# Designing a binder for a mycothiol-dependent isomerase domain

The target is the metal-binding domain of a mycothiol-dependent maleylpyruvate isomerase from Actinomycetes, bacteria that use mycothiol as a protective small thiol. Every structure and every outcome described here is computed; none has been measured in a laboratory.

Target sequence: MSNPDAVIAALRTGHDSLAATVSSFAEGDLARPSGASEWDISQVLSHLGSGAEIARATLRAALDGEPPRGQDFMQSVWDRWNAMTRGDRADGFLRSDEELIALYESLDQDTRAGLRVDLGFLPAPVDLATAGRLRLSELTLHAWDVRVAFDEHATLAPEAVRQLLHGEPDLTGWLGRPEQLGGEHAVVRVTTSEPESEFALRLSEQVSVDFDLPDKADGTLRLPAEAWLRLVAGRLAPRHTPEGIATTGAADLDLLRRVFPGY

The site combines helices and loops. W174, L175, L171, F121, P123 and Y263 offer greasy or aromatic surface. Charge sits among them: R177 is positive, E179, E138 and E38 are negative. A good partner therefore has to cover flat hydrophobic patches while placing its polar groups carefully.

The starting design is an 82-residue minibinder.

Starting sequence: MKLKLRDDDDDDDDDDFGDDLIDSIYYKIEKIFENDDPNEEAVEQLSSEMQFYLMRGRNPKIRKIIKKLLKQFQKLLKEREE

Folding the sequences together gives this model.
Amino acid sequence: MSNPDAVIAALRTGHDSLAATVSSFAEGDLARPSGASEWDISQVLSHLGSGAEIARATLRAALDGEPPRGQDFMQSVWDRWNAMTRGDRADGFLRSDEELIALYESLDQDTRAGLRVDLGFLPAPVDLATAGRLRLSELTLHAWDVRVAFDEHATLAPEAVRQLLHGEPDLTGWLGRPEQLGGEHAVVRVTTSEPESEFALRLSEQVSVDFDLPDKADGTLRLPAEAWLRLVAGRLAPRHTPEGIATTGAADLDLLRRVFPGY
Amino acid sequence: MKLKLRDDDDDDDDDDFGDDLIDSIYYKIEKIFENDDPNEEAVEQLSSEMQFYLMRGRNPKIRKIIKKLLKQFQKLLKEREE
Repeated sequence: MSNPDAVIAALRTGHDSLAATVSSFAEGDLARPSGASEWDISQVLSHLGSGAEIARATLRAALDGEPPRGQDFMQSVWDRWNAMTRGDRADGFLRSDEELIALYESLDQDTRAGLRVDLGFLPAPVDLATAGRLRLSELTLHAWDVRVAFDEHATLAPEAVRQLLHGEPDLTGWLGRPEQLGGEHAVVRVTTSEPESEFALRLSEQVSVDFDLPDKADGTLRLPAEAWLRLVAGRLAPRHTPEGIATTGAADLDLLRRVFPGY
Repeated sequence: MKLKLRDDDDDDDDDDFGDDLIDSIYYKIEKIFENDDPNEEAVEQLSSEMQFYLMRGRNPKIRKIIKKLLKQFQKLLKEREE
């Protein structure tokens, strides 16, 4: 069941929190390495800000009954943001992310229920909650990339975790690297907390999750839901792994980190 | 139908980044064109996956390779339909 209102609320909460942090930065903070190993904080903010600009254009096109803008448009946006100073990237992010979220918030209930958004890269238009969750994932994970530069124990926003844990689309098949299994197959029973959930991680020629729980799993993994999301996103390095994660059998964290290297 | 991009690519970083991802994409392309009548769902899924990494991938070397692969994939699809 899609709930665009809860997704939009999580976007607002996540934006306000990150914006407060970014507004407090000195210039030197923007040059600091982030949790995204290839990027400093200004580059994370440039990615989030340019992505907000593109997402707003996509949403506007859907509202106007038009196809999404194409690759040339996206490249022109990226080129402009890449040419910005670190300070302009931060300021730009604050403006563009606010403009995106304000557009989401401006939509009445009939539009929230009925709008279908052609994202360009998926084969069919999606409902508003799904489009919102795709942005919420970017905002939430990259907010972590910013925060972890200052707090190695940073976690994901709980409101976002509640929306993302089993929210469509399921990207596990794209993010998993079954080549790391060396031809071995395993089913791992995953149990999360905050929120509580239980599901199967299937490690085979494809990597997938579902709720068809095995009678006898090859291994078990118990962790906070936010840590599960970070694991799948390549953001659960040993130094960022909370205490108390329990594993048995085939559920080897070092293996799972290789299966989910991040993107 | 065989791709030559891997052999002629002057990007020297093929073995440094996303060998598994890039290899997976090559393999999926080859599987799609193995048959005369490509599976439309597989075509859509691979196209979506490549575009996802172009928009959200953090590694510029991998994005450059995927951009070339997507362009070539689209060209091969068009040639098959003609």

Its helix 1 brings D20 and L21 to the target's R177, with D20 also hydrogen-bonding to the target's Q180. Helix 2 does most of the work: binder residues Q45, S48, E49, F52 and Y53 gather around the target's W174, while Q51 and M55 touch its F121. Binder R56 reaches the target's L134 and E138, and in the loop that follows, binder R58 lies near the target's A36, W39 and Y263. This is the first template, and each design below is compared with the template of its moment.

## D20P, Q45T and E49L

The predicted affinity conferred by D20P, Q45T and E49L trails that of the template by a wide margin. In the template, D20 touches the target's R177 and E179 and hydrogen-bonds to Q180, Q45 hydrogen-bonds to W174, and E49 lies against W174. The model finds no dependable placement for the new side chains. Proline and leucine cannot replace the polar groups they displace, which may contribute, but the three edits cannot be separated. The template stays.

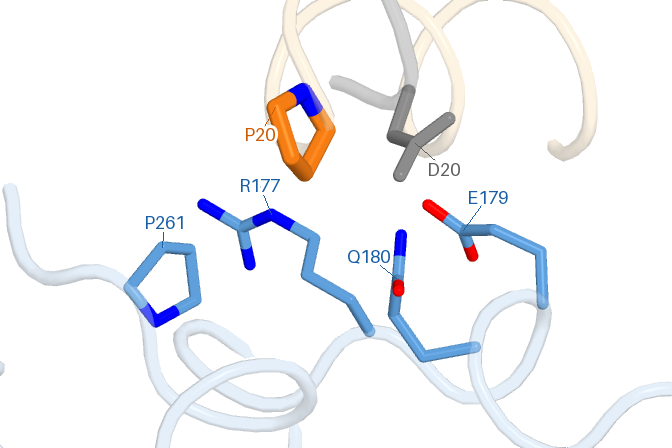
Close-up of D20P near the target's R177, E179, Q180 and P261, with the old side chain gray, the new one orange and the target blue. Throughout, dashed lines are the polar contacts of just the one model drawn; the discussion ignores those that don't recur across predictions.

## D20S, S24T and E49M

Introduced into this binder, D20S, S24T and E49M are together a predicted setback for binding. S20 hydrogen-bonds to the target's R177 but no longer reaches Q180. T24 gains contact with R177 and a hydrogen bond to E179, where serine only grazed it, and M49 still covers W174. Elsewhere, binder Q45 loses its hydrogen bond to W174, and F52 and Y53 give up contacts with L171 and Y263. A likely reason is that the new polar contacts don't repay those losses. The template is unchanged.

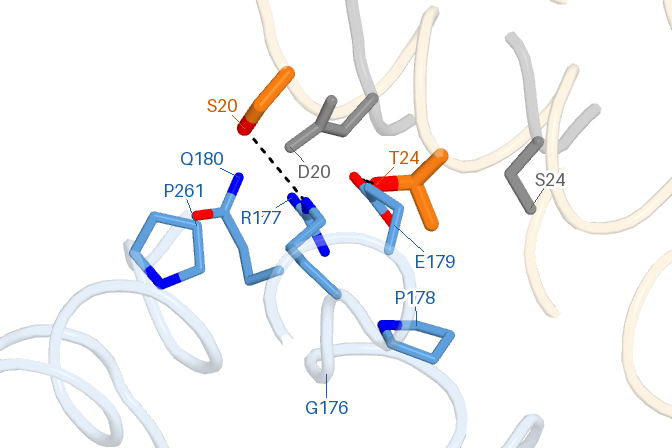
Close-up of D20S and S24T around the target's G176, R177, P178, E179, Q180 and P261.

## L21Y, E49Q and L54F

Variant L21Y, E49Q, L54F, scored against the target: a large predicted loss in affinity. Y21 keeps the contact with the target's R177, Q49 adds a hydrogen bond to the backbone of W174, and F54 moves from the edge of W78 to Q71. Meanwhile binder D20 loses its hydrogen bond to Q180 and Q45 loses its own to W174. Phenylalanine has little to offer a polar glutamine, which may be part of the problem, though the contacts don't account for so large a drop. The template stays.

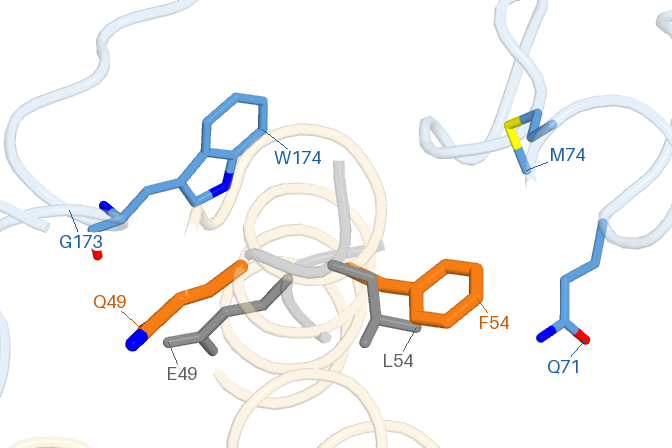
Close-up of E49Q and L54F beside the target's Q71, M74, G173 and W174.

## D20Y and M55Y

Predicted binding after D20Y and M55Y is much weaker. D20 had its contacts with the target's R177, E179 and Q180, and M55 its contact with F121; neither tyrosine is placed with confidence. Tyrosine is bulkier than either original and lacks aspartate's charge, so poor fit is a reasonable guess, but the pair doesn't show which edit does the harm. The template stays.

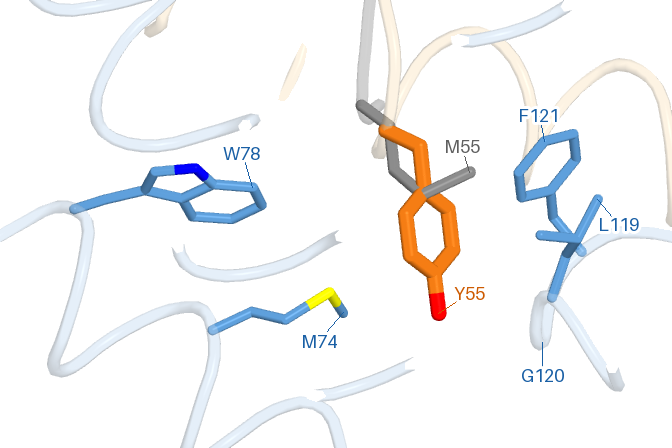
Close-up of M55Y facing the target's M74, W78, L119, G120 and F121.

## E44A and E49M

The predicted affinity conferred by E44A and E49M trails that of the template. A44 only grazes the target's P123, where glutamate made fuller contact, probably because alanine is so much shorter. M49 still lies on W174. Binder S24 and K28 pick up hydrogen bonds, to E179 and to the backbone of G173, but Q45 again loses its bond to W174, and F52 its contact with L171. The template is unchanged.

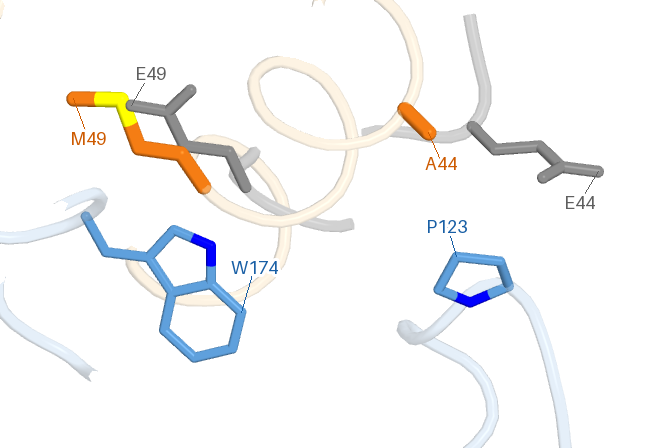
Close-up of E44A and E49M near the target's P123 and W174.

## S24T and K28R

Introduced into this binder, S24T and K28R are together a predicted improvement for binding. Neither explains it directly: T24, like serine before it, just grazes the target's E179, and position 28 has no steady contact before or after. Binder E49 gains a hydrogen bond to W174 and K67 one to Q75, while Y53 loses its hydrogen bonds to R177 and to the backbone of W174. The contacts leave the gain largely unexplained. Both edits are carried forward into a new template.

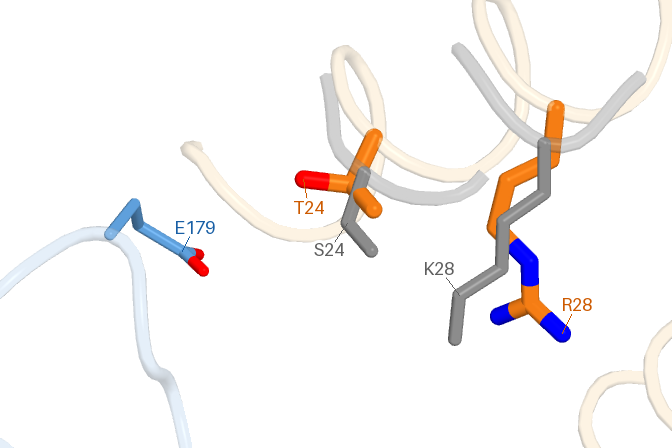
Close-up of S24T and K28R near the target's E179.

## Y53A and M55L

Variant Y53A, M55L, scored against the target: a large predicted loss in affinity. In the template, Y53 lies against the target's Y263, and M55 touches M74 and F121. Neither replacement is confidently placed. Alanine removes the whole aromatic ring at 53, a plausible cause, although M55L changes at the same time. The template stays.

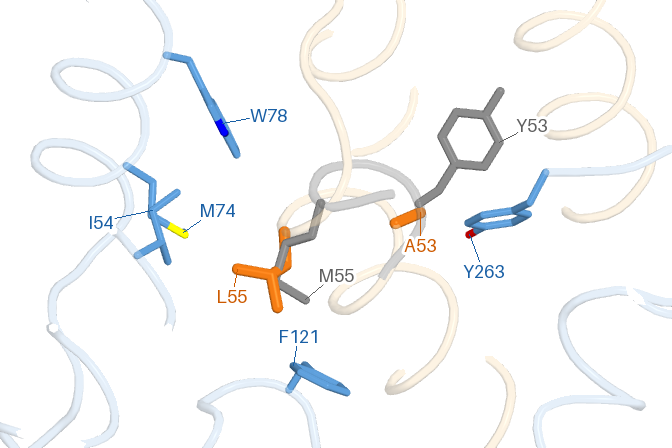
Close-up of Y53A and M55L with the target's I54, M74, W78, F121 and Y263.

## Q45D, Y53F and I62Q

Predicted binding after Q45D, Y53F and I62Q is stronger. D45 keeps the hydrogen bond to the target's W174. F53 keeps Y263 and adds W174 and L175, a greasy surface that should suit a ring without a hydroxyl. Position 62 has no steady contact either way. Binder E49 now forms a salt bridge with R177, while R56 loses one with E138. The three edits share the credit, and all are carried forward into the new template.

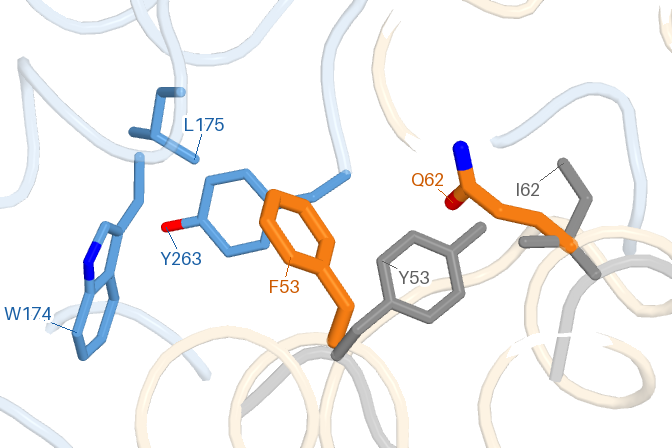
Close-up of Y53F and I62Q with the target's W174, L175 and Y263.

## L21S, E49T and Q51M

The predicted affinity conferred by L21S, E49T and Q51M trails that of the template by a wide margin. L21 had been touching the target's R177, E49 had paired with R177 while covering W174, and Q51 had been lying against F121. None of the new side chains settles reliably. Threonine cannot carry glutamate's charge, so losing the salt bridge may matter, but the edits aren't separable. The template stays.

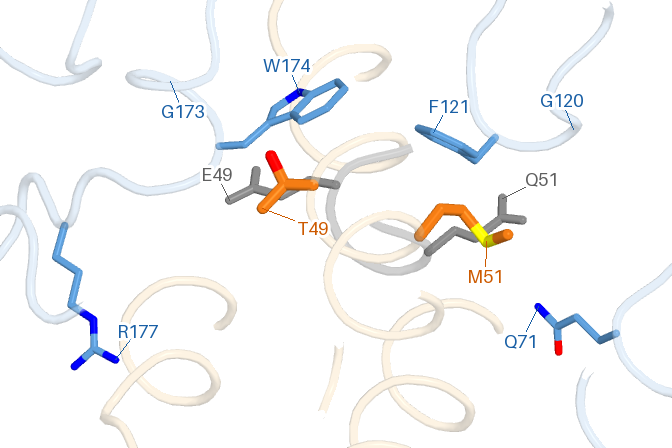
Close-up of E49T and Q51M around the target's Q71, G120, F121, G173, W174 and R177.

## E49M, R58T and P60S

Introduced into this binder, E49M, R58T and P60S are together a predicted improvement for binding. M49 keeps W174 but gives up the salt bridge with the target's R177. T58 still touches A36, W39 and Y263; it loses arginine's salt bridge with E38, and also its uneasy closeness to the positive R235. S60 hydrogen-bonds to E38 through both backbone and side chain, where proline only grazed it. These new polar contacts may offset the lost charge pairs. All three edits are carried forward into the new template.

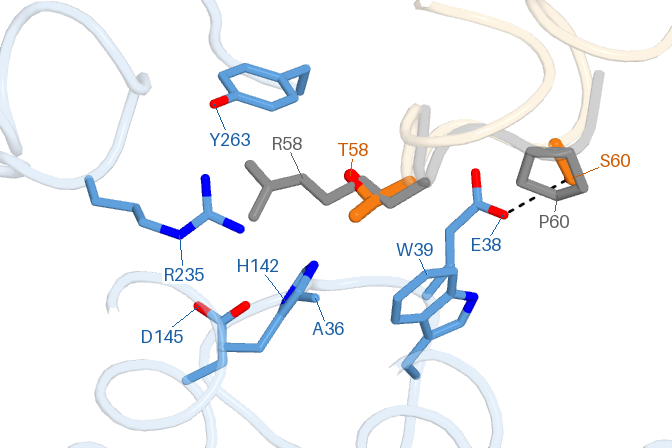
Close-up of R58T and P60S near the target's A36, E38, W39, H142, D145, R235 and Y263.

## D20S, Y27T and E44A

Variant D20S, Y27T, E44A, scored against the target: no real change in predicted affinity. S20 keeps R177 but loses the target's E179 and Q180. T27 grazes E179, and A44 still touches P123. Serine also removes a negative charge sitting close to E179, which may balance the lost hydrogen bond. The template stays.

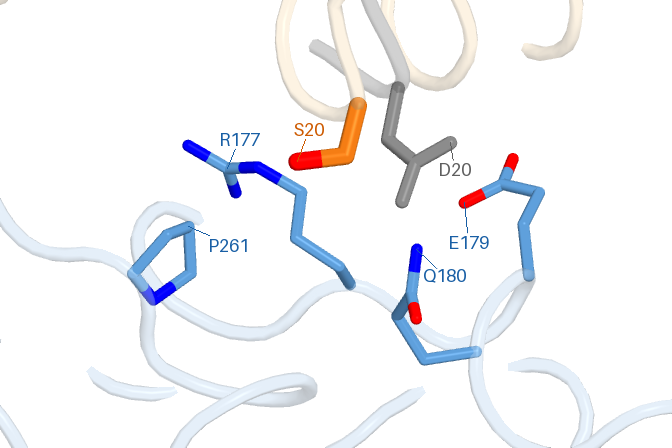
Close-up of D20S near the target's R177, E179, Q180 and P261.

## D20N and S48T

Predicted binding after D20N and S48T is much weaker. The binder settles differently on the target: N20 now meets P261 and its backbone instead of R177, E179 and Q180. T48 still touches W174 but loses serine's hydrogen bond to the backbone of F121. Binder L21 and E44 also let go of R177 and P123. Asparagine lacks the negative charge that suits R177, a possible trigger, though S48T could equally be responsible. The template stays.

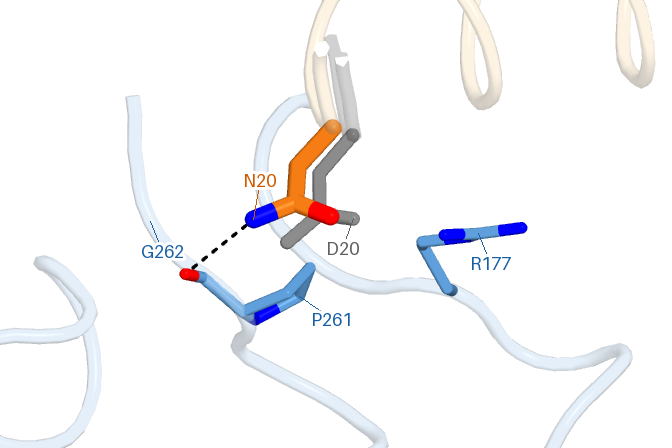
Close-up of D20N near the target's R177, P261 and G262, with the old binder laid onto the new pose.

## F17N and R56F

The predicted affinity conferred by F17N and R56F about equals that of the template. Position 17 has no steady contact with either residue. F56 loses arginine's hydrogen bond to the backbone of the target's L134, and its contact with L134, but gains F121 and keeps E138 and Y263. Aromatic contact seems to make up for the lost polar one. The template stays.

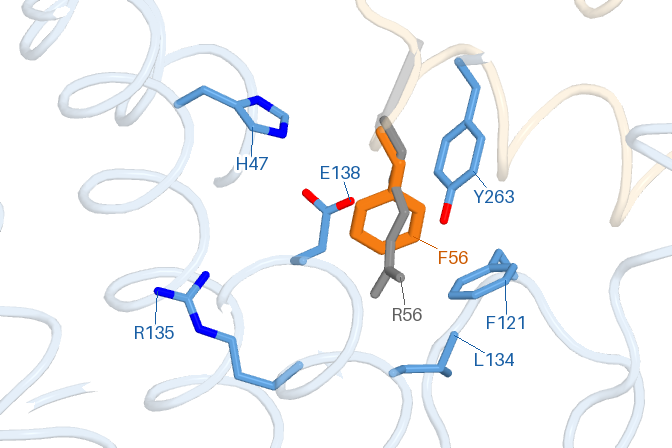
Close-up of R56F among the target's H47, F121, L134, R135, E138 and Y263.

## F17N, D20S and E41A

Introduced into this binder, F17N, D20S and E41A are together a predicted setback for binding. S20 holds R177 with contact and a hydrogen bond, while positions 17 and 41 have no steady contact before or after. The binder shifts, however, and its F53 loses the target's W174 and L175 while F52 loses Y263. That lost aromatic contact probably outweighs what M55 gains at M74 and G120. The template stays.

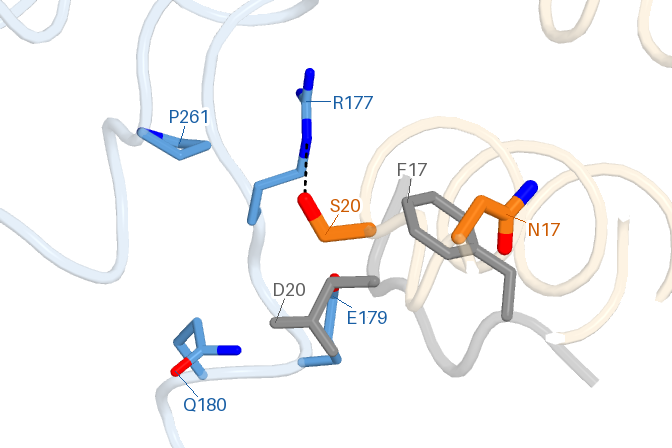
Close-up of F17N and D20S with the target's R177, E179, Q180 and P261.

## D20S and D23E

Variant D20S, D23E, scored against the target: a predicted loss in affinity. S20 again bonds to R177, but E23 brings its negative charge close to the target's E179, an unfavorable pairing. The binder shifts here too, and F52 and F53 lose the same aromatic contacts as in the previous design. The template stays.

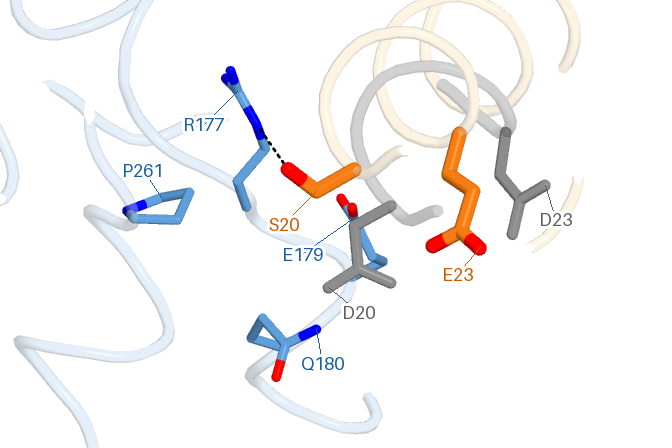
Close-up of D20S and D23E near the target's R177, E179, Q180 and P261.

## E44L, M49Q and R56Y

Predicted binding after E44L, M49Q and R56Y is about the same. L44 still touches the target's P123 and Q49 still covers W174. Y56 trades L134 for F121 while keeping E138 and Y263, much as phenylalanine did, so the ring appears to compensate for the lost arginine. The template stays.

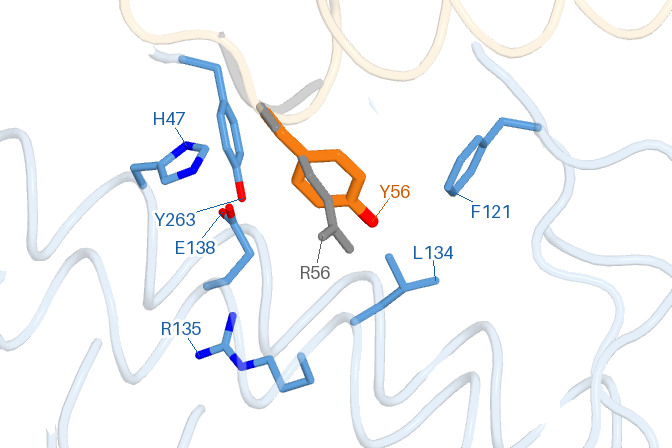
Close-up of R56Y among the target's H47, F121, L134, R135, E138 and Y263.

## D23E and R56F

The predicted affinity conferred by D23E and R56F about equals that of the template. E23 makes no steady contact this time, and F56 repeats its exchange of the target's L134 for F121. One aromatic contact again seems to stand in for another kind of hold. The template stays.

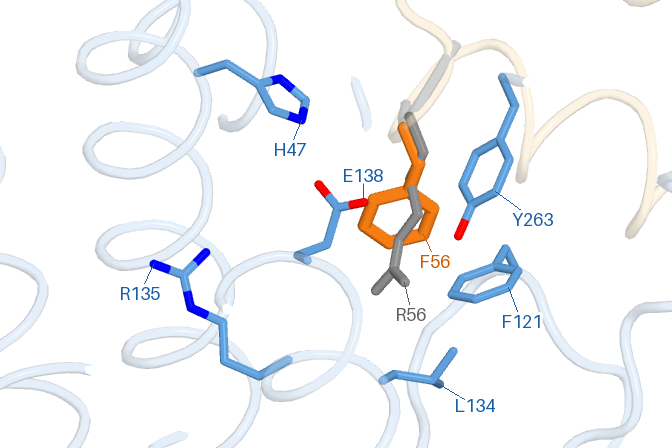
Close-up of R56F with the target's H47, F121, L134, R135, E138 and Y263.

## The best design

The best design is the template set by E49M, R58T and P60S, which also carries S24T, K28R, Q45D, Y53F and I62Q. Its predicted binding is far stronger than that of the starting design.

Final sequence: MKLKLRDDDDDDDDDDFGDDLIDTIYYRIEKIFENDDPNEEAVEDLSSMMQFFLMRGTNSKQRKIIKKLLKQFQKLLKEREE

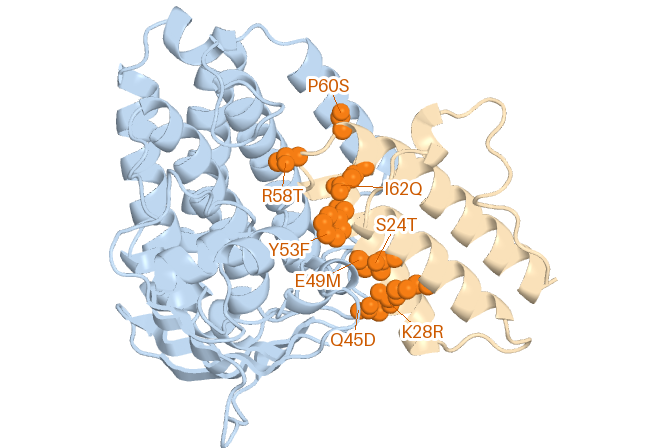
The whole final complex, with the target pale blue, the binder pale orange, and the side chains that differ from the start shown as orange spheres.

## What this target wants from a binder

The predictions favor a helix that lays aromatic and greasy side chains across the target's W174, L175 and Y263. Binder positions 52 and 53 carry this. Phenylalanine at 53 belongs to a successful set, alanine there to a poor one, and two designs in which both positions lost aromatic contacts also fell behind. Position 49 should cover W174, but its best side chain is unsettled: methionine appears in both weaker and stronger designs, and glutamine later costs nothing visible.

Around that core, small polar groups do well. Aspartate at 45 bonds to W174, serine at 48 reaches the backbone of F121, and serine at 60 meets E38. Next to R177, aspartate at 20 remains the safest choice: no replacement improves on it, though serine once matches it in company.

Some positions are forgiving. At 56, arginine, phenylalanine and tyrosine all appear to serve, and 44 tolerates leucine or, in the later template, alanine.

What to avoid is less certain, because the edits came in groups. The predictions advise against stripping the ring from 53, and they give no support for replacing L21, S48, Q51 or M55. Above all, they favor checking that a new polar contact at the edge doesn't loosen the aromatic center.